# Designing a nanobody against RimP, one mutation at a time

The target is ribosome maturation factor RimP from an Ignavibacteriota bacterium, a protein that helps assemble the small ribosomal subunit. The binder is a nanobody, a single antibody domain that meets its target mainly through three loops, CDR1, CDR2 and CDR3. Residues are numbered sequentially along each chain, not by an antibody scheme.

Target sequence: MEKEILKQEIDSIVSQEGFFLIEFILRGDKKQRIIEVYIDGKEAVTSSVCAELSRIIKDKIESEQLIDSNYRLDVSSPGIERPLKFLEQYHKHINRNFEVHYKAGDEKRKIEGKLIRIDGDKLIFEVKPKSAKVPDEYEINFKDINKAKVLISF

Starting design: QVQLVESGGGPVEAGGSLRLSCAASGRTSSIRFMAWFRQAPGKEREFLSVLSFRLGFISIADSVKGRFTMSRDPAKITVYLQMNGLKPEDTAVYYCAAAAAATFRGDAFILLNADWGQGTQVTVSS

Predicted structure:
Amino acid sequence: MEKEILKQEIDSIVSQEGFFLIEFILRGDKKQRIIEVYIDGKEAVTSSVCAELSRIIKDKIESEQLIDSNYRLDVSSPGIERPLKFLEQYHKHINRNFEVHYKAGDEKRKIEGKLIRIDGDKLIFEVKPKSAKVPDEYEINFKDINKAKVLISF
Amino acid sequence: QVQLVESGGGPVEAGGSLRLSCAASGRTSSIRFMAWFRQAPGKEREFLSVLSFRLGFISIADSVKGRFTMSRDPAKITVYLQMNGLKPEDTAVYYCAAAAAATFRGDAFILLNADWGQGTQVTVSS
Repeated sequence: MEKEILKQEIDSIVSQEGFFLIEFILRGDKKQRIIEVYIDGKEAVTSSVCAELSRIIKDKIESEQLIDSNYRLDVSSPGIERPLKFLEQYHKHINRNFEVHYKAGDEKRKIEGKLIRIDGDKLIFEVKPKSAKVPDEYEINFKDINKAKVLISF
Repeated sequence: QVQLVESGGGPVEAGGSLRLSCAASGRTSSIRFMAWFRQAPGKEREFLSVLSFRLGFISIADSVKGRFTMSRDPAKITVYLQMNGLKPEDTAVYYCAAAAAATFRGDAFILLNADWGQGTQVTVSS
């Protein structure tokens, strides 16, 4: 109950500031609670954004006494190892290379390609041909993606 | 209530540039976001850019990224839209909006309970 109220308040704050909540973790014991908040958005999550959101969230927690114990609040972006969860996360990664696992009918498939455009719910990836002169384009509906992560490439 | 006044529109030749401005007055202390939108004849209003005063970020729609930039006056509640490389398809009424809260969906930001200006016409001739 306390966890759900806290999560709802944090989600509201993050959302109305133009970002979104990726994950919320409440851990620790009654002497020291640890609140971990992972956020993302259309724009990059800078240390300045994280610092300001931390201040806004702390002000809310304390003004409404959402936690009675000592606590630590950590606000950060997900690491590169975390797959993208929301369609909106893809926009800032246009022209980046991805590893994408998706469904094509009943088949599970995997590609590595560059995200070149987003058309509504459709993600368009360019796969470099091994011997072809023209790159192949793959159109994948977001709903068919099981897992997608940004790759570091040269 | 916030009053918004856009200016800087007008006719321009293709390839040219315009700088739009939007000055806010009234109950401006609650403004956390200001944004630019446009509406071409027969089309829905299109998000172009948003500035967060609290978090300090600026977001520009993919369709105009690289050609349009948004900025603010550090001394006033005034924002600008610098439009370069203008094309006939940029012809539209350009609107300024202000709000205390915003969220985003896809490439666009949605301002919650926004105040809107009357708009300024931009006409790009070929």

All structures and binding effects here are computed, not measured in an experiment.

In the starting model, the nanobody covers a patch of helix, strand and loop. From CDR1, F33 packs against target E17. From CDR2, R54 forms a salt bridge with E17, L55 sits among E17, F19, V49, E52 and L53, F57 covers F19, and S59 hydrogen-bonds to E43. From CDR3, A101 and A102 lie along Q16 and G18, F104 touches G18, F20, K42 and E88, D107 pairs with K42, and F109 rests on G18. The patch thus mixes greasy residues with charged ones: acidic E17, E43, E52 and E88, and basic K42.

Each round mutates the baseline, the best design so far. A mutant that improves on it becomes the next baseline.

## Round 1: F33W, F57R and F109A

Three binder phenylalanines change together. In the baseline, F33 packs on E17, F57 on F19 and F109 on G18. The predicted effect is strongly negative, and the baseline stays. The model finds no reliable placement for the mutant, so there are no new contacts to read. All three aromatic contacts changed at once, and the loss cannot be assigned to any one of them.

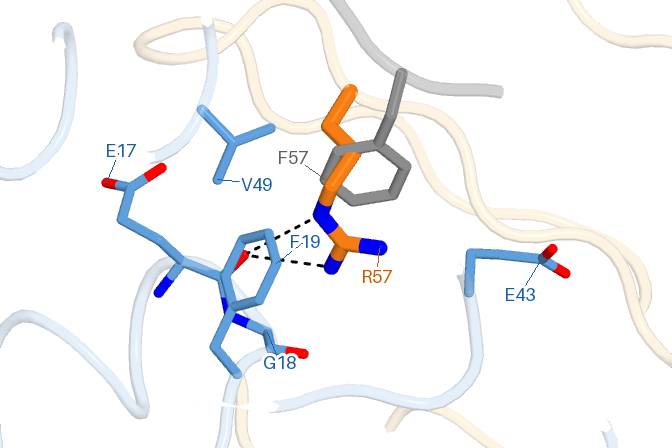
F57R beside target residues E17, F19 and E43, with the old side chain gray, the new one orange and the target blue. Throughout, dashed lines are the polar contacts of just the one model drawn; a bond that most other predictions lack is treated as absent in the text.

## Round 2: F104L

F104, in CDR3, touches G18, F20, K42 and E88. Leucine is also nonpolar, but smaller and without a ring. Predicted binding is far weaker, and the baseline is kept. The mutant has no dependable pose, and the baseline contacts alone do not explain so large a drop.

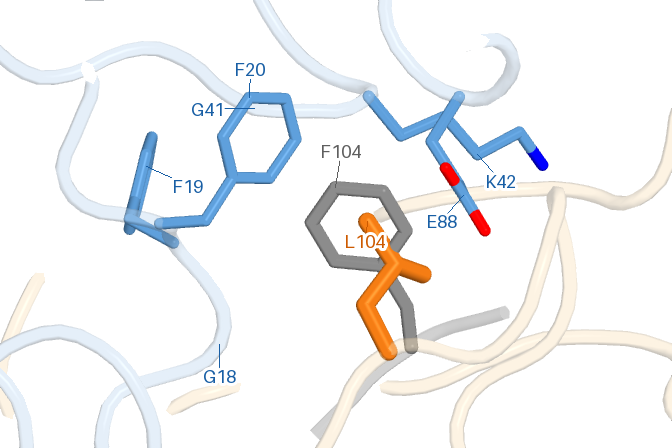
F104L laid onto the earlier design's pose, near target residues F20, K42 and E88.

## Round 3: F57I

This mutation returns to F57 in CDR2, which packs on target F19, and tests isoleucine there alone. The result is a large predicted loss, so the baseline does not change. No trustworthy arrangement emerges from the model. One possible reason is that isoleucine, though greasy, lacks the flat ring that F57 offers F19.

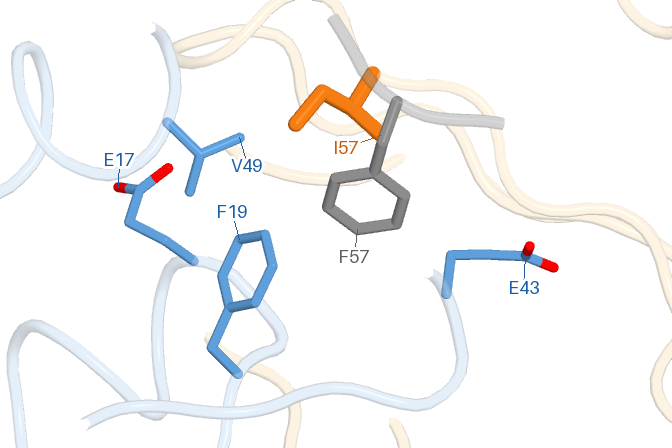
F57I near target residues F19, E43 and V49.

## Round 4: S59W

S59, near the end of CDR2, is small and polar, and it hydrogen-bonds to E43 while packing against it. Tryptophan is much bulkier. The mutant is a far poorer predicted binder, and the baseline carries on. Its position on the target is left uncertain. The likely problem is size: a large ring system replaces a small hydroxyl-bearing side chain beside an acidic residue.

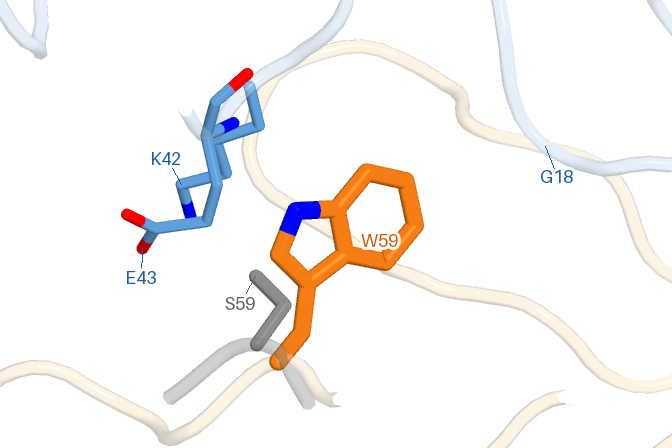
S59W near target residues K42 and E43.

## Round 5: F57Y

Tyrosine keeps the ring of F57 and adds a hydroxyl group, so it is a gentle test of the contact with F19. Even so, the modelled interaction gets much weaker, and the baseline stands. The model does not commit to a pose. Keeping the ring is evidently not enough in these predictions; the added polarity may be unwelcome against F19.

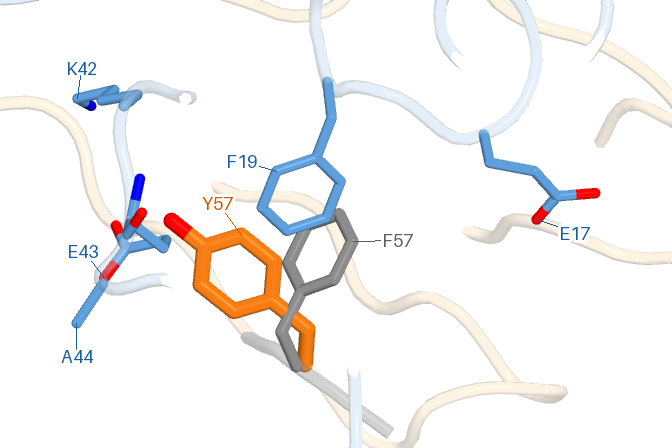
F57Y laid onto the earlier design's pose, near target residues F19 and E43.

## Round 6: R54P

R54, in CDR2, forms a salt bridge with E17 and packs on E52 and I56. Proline is uncharged and rigid. The predicted effect is heavily negative, and the baseline remains in place. Without a convincing pose, no replacement contacts can be described. Losing a positive charge that faces acidic E17 probably accounts for at least part of the drop.

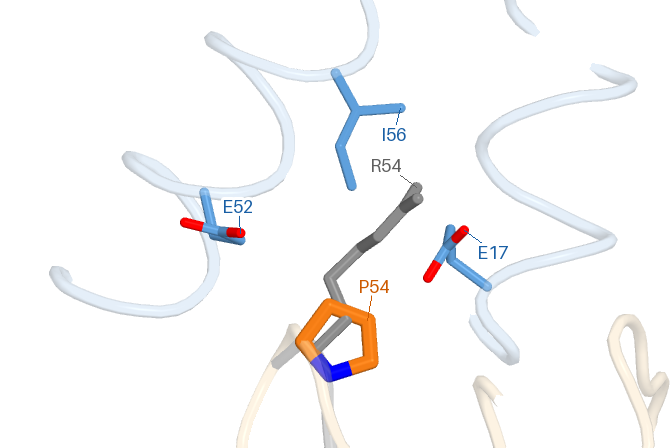
R54P near target residues E17, E52 and I56.

## Round 7: F33Y

F33, in CDR1, packs on E17. Tyrosine preserves the ring and adds a hydroxyl. This too brings a large predicted loss, leaving the baseline as it was. The mutant's placement cannot be trusted, and the single baseline contact does not show why so small a chemical change should cost so much.

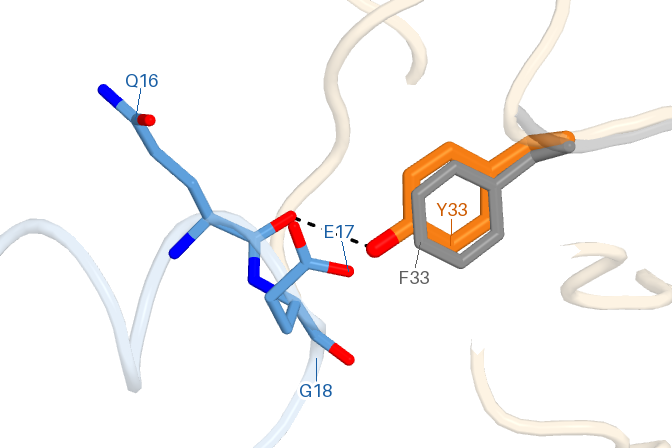
F33Y near target residues Q16, E17 and G18.

## Round 8: S52N

S52 lies in CDR2 but makes no steady contact with the target. Asparagine is longer and carries an amide. Predicted binding is stronger, and S52N joins the baseline.

N52 now hydrogen-bonds to E17, both to its backbone and beyond it, and F33 adds packing on Q16. There are costs: D62 loses its hydrogen bond to H91, and the backbone hydrogen bonds from G106 to E88 and from D107 to K42 disappear. The gain probably comes from the longer polar side chain reaching E17, which S52 did not.

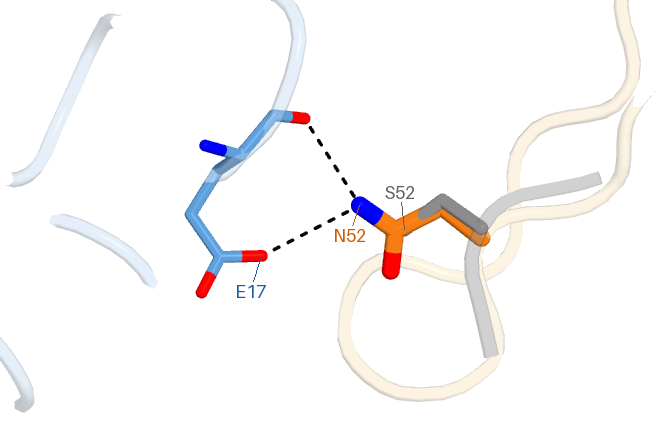
S52N near target residue E17.

## Round 9: F57L

F57 still packs on F19 in the new baseline. Leucine is another greasy side chain without a ring. The mutant is a much poorer predicted binder, and the baseline is unchanged. Again the model offers no firm pose. Together with the isoleucine and tyrosine results, this suggests that the position needs a side chain both aromatic and fully nonpolar.

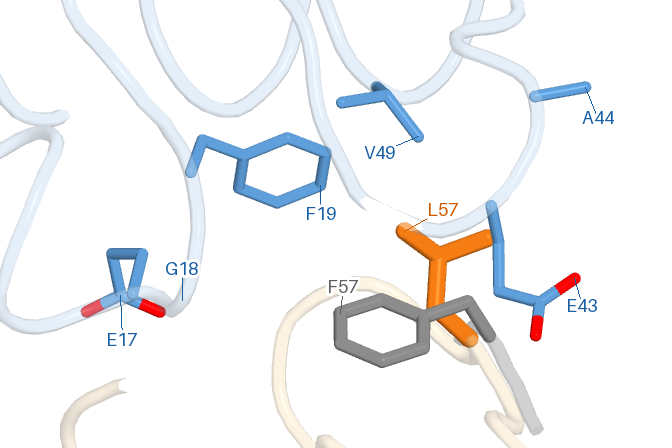
F57L near target residues F19, E43 and V49.

## Round 10: F104D

F104 now touches G18, F20, G41, K42 and E88. Aspartate swaps its large ring for a small, negatively charged group. The outcome is a predicted gain, and F104D is carried forward.

D104 still packs on G18, F20 and K42, and its side chain hydrogen-bonds to the backbone of K42. Elsewhere, D107 gains packing on H91 while L55 loses V49. A negative charge beside basic K42 is a plausible reason for the improvement; leucine, tried earlier, could not supply one.

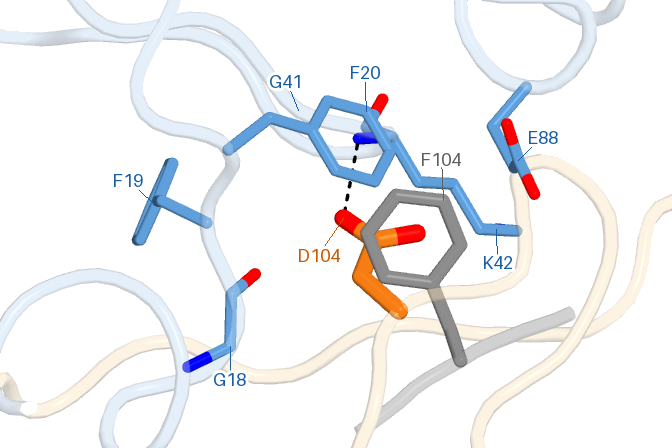
F104D near target residues G18, F20, K42 and E88.

## Round 11: S59H, A101G and A108D

S59 hydrogen-bonds to K42 and E43, A101 packs on Q16, and A108 lies at the edge of K42. All three change at once. The modelled interaction becomes far weaker, and the baseline holds. The pose is unreliable, so neither the contacts nor the grouping shows which mutation does the damage.

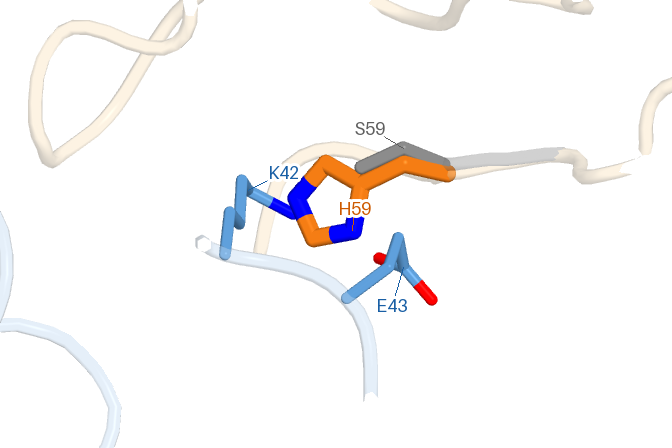
S59H laid onto the earlier design's pose, near target residues K42 and E43.

## Round 12: A114P

A114, late in CDR3, has no steady contact with the target. Proline would stiffen the chain there. Predicted binding is essentially unchanged, and the baseline is retained. P114 does not reach the target either, although A102 gains a backbone-to-backbone hydrogen bond with Q16. A neutral result fits a position away from the interface.

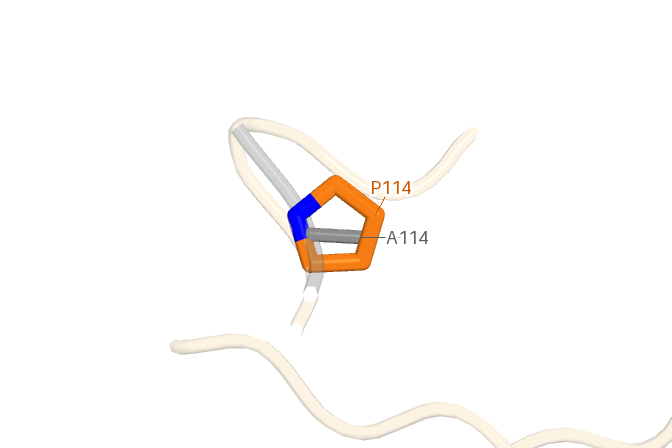
A114P, with no target residue close enough to be drawn.

## Round 13: A108Q, F109Y and I110V

These three neighbors sit in CDR3. A108 only grazes K42, F109 packs on G18 and K42, and I110 makes no steady contact. The predicted effect is positive, and all three mutations enter the baseline together.

Yet the listed contacts are the same as before: Q108 still grazes K42, Y109 still packs on G18 and K42, and V110 stays clear of the target. The contacts do not explain the gain, and it belongs to the group, not to any one member.

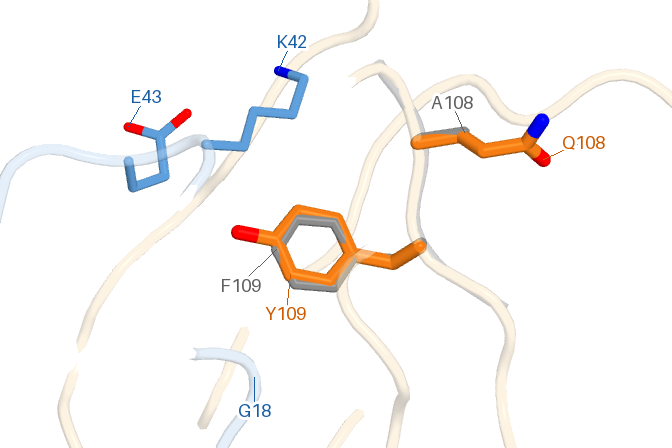
A108Q and F109Y near target residues G18, K42 and E43.

## Round 14: L55I, A100S and R105L

L55 packs on E17, F19, E52 and L53. A100 lies lightly against Q16, and R105 lightly against E88 and H91. Changed together, they give a much poorer predicted binder, and the baseline stays put.

I55 touches V49 but no longer F19, S100 loses its light contact with Q16, and L105 keeps its slight contacts. The lost F19 contact may contribute, but the three effects cannot be separated.

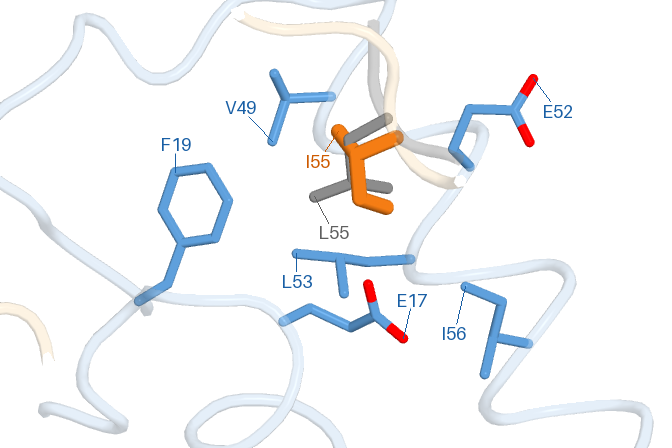
L55I near target residues E17, F19, V49 and L53.

## Round 15: F33H

F33 packs on Q16 and E17. Histidine keeps a ring, but a smaller and more polar one. Predicted binding is far weaker, and the baseline is not replaced.

H33 hydrogen-bonds to the backbone of Q16 and still packs on E17, while R54 gains packing on E52. However, S59 and I60 lose their hydrogen bonds to K42, and K65 no longer sits near that like-charged residue. As with tyrosine, added polarity seems a poor substitute for phenylalanine here.

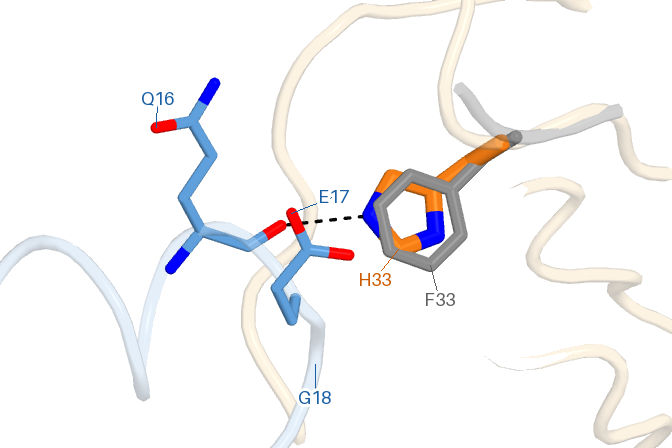
F33H near target residues Q16, E17 and G18.

## Round 16: L55F

L55 packs on E17, F19, E52 and L53. Phenylalanine is larger and aromatic. The outcome is a predicted loss, clear but not drastic, and the baseline is kept.

F55 holds all those contacts and adds V49, and R54 gains a salt bridge with E52. In exchange, F33 loses its packing on Q16, and N52 loses a hydrogen bond to E17. The bulkier ring may disturb these neighbors, so more contact at one position does not guarantee a better interface.

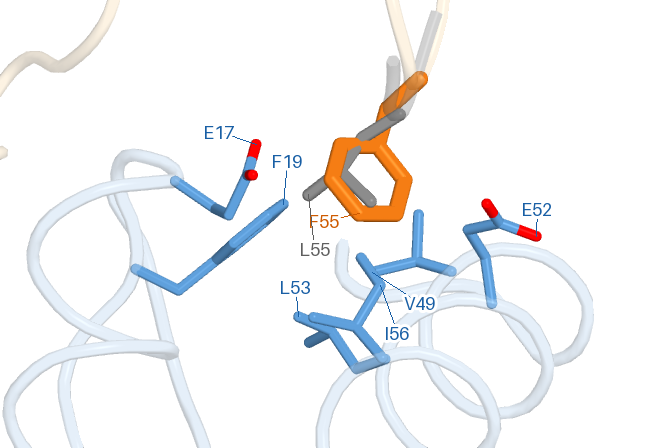
L55F near target residues F19, V49, E52 and L53.

## The final design

The best design overall is the baseline set in round 13. It carries S52N, F104D, A108Q, F109Y and I110V, and its predicted binding is far stronger than that of the starting design.

Final design: QVQLVESGGGPVEAGGSLRLSCAASGRTSSIRFMAWFRQAPGKEREFLSVLNFRLGFISIADSVKGRFTMSRDPAKITVYLQMNGLKPEDTAVYYCAAAAAATDRGDQYVLLNADWGQGTQVTVSS

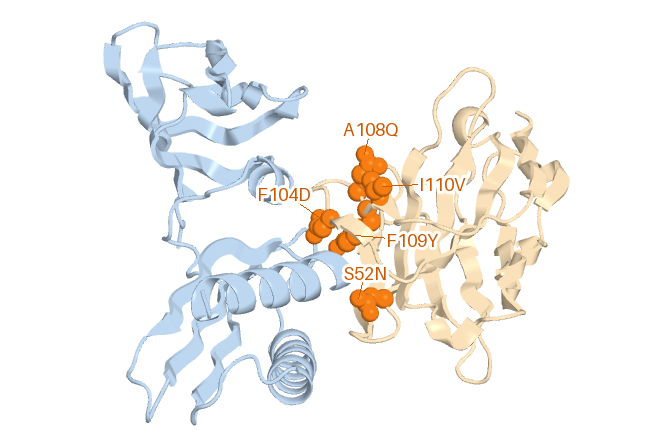
The whole final complex, with the target pale blue, the binder pale orange and the changed side chains as orange spheres.

## What this target wants from a binder

The predictions favor a binder that gathers around E17. Position 52 benefits from a polar side chain long enough to hydrogen-bond there, as asparagine does. Position 54 is best left as arginine, whose positive charge faces E17, although proline is the only replacement tried.

Positions 33 and 57 favor phenylalanine. Tyrosine fails at both, histidine fails at 33, and isoleucine and leucine fail at 57, so both ring and nonpolar character seem to matter. Position 55 favors leucine: phenylalanine is worse alone, and isoleucine appears only in a losing group.

Around K42 and E43, the needs are more polar. Position 104 favors aspartate beside K42, not a greasy side chain. Position 59 favors small, polar serine; tryptophan is strongly unfavorable, while histidine was tested only in company.

The lessons for 108 to 110 are weaker. Glutamine, tyrosine and valine help as a set, with no way to divide the credit. Position 114 appears indifferent to proline.

What to avoid, then, is bulk at 59, loss of charge at 54, and even modest changes to the phenylalanines at 33 and 57. These remain predictions, and only an experiment could show whether any of these designs binds.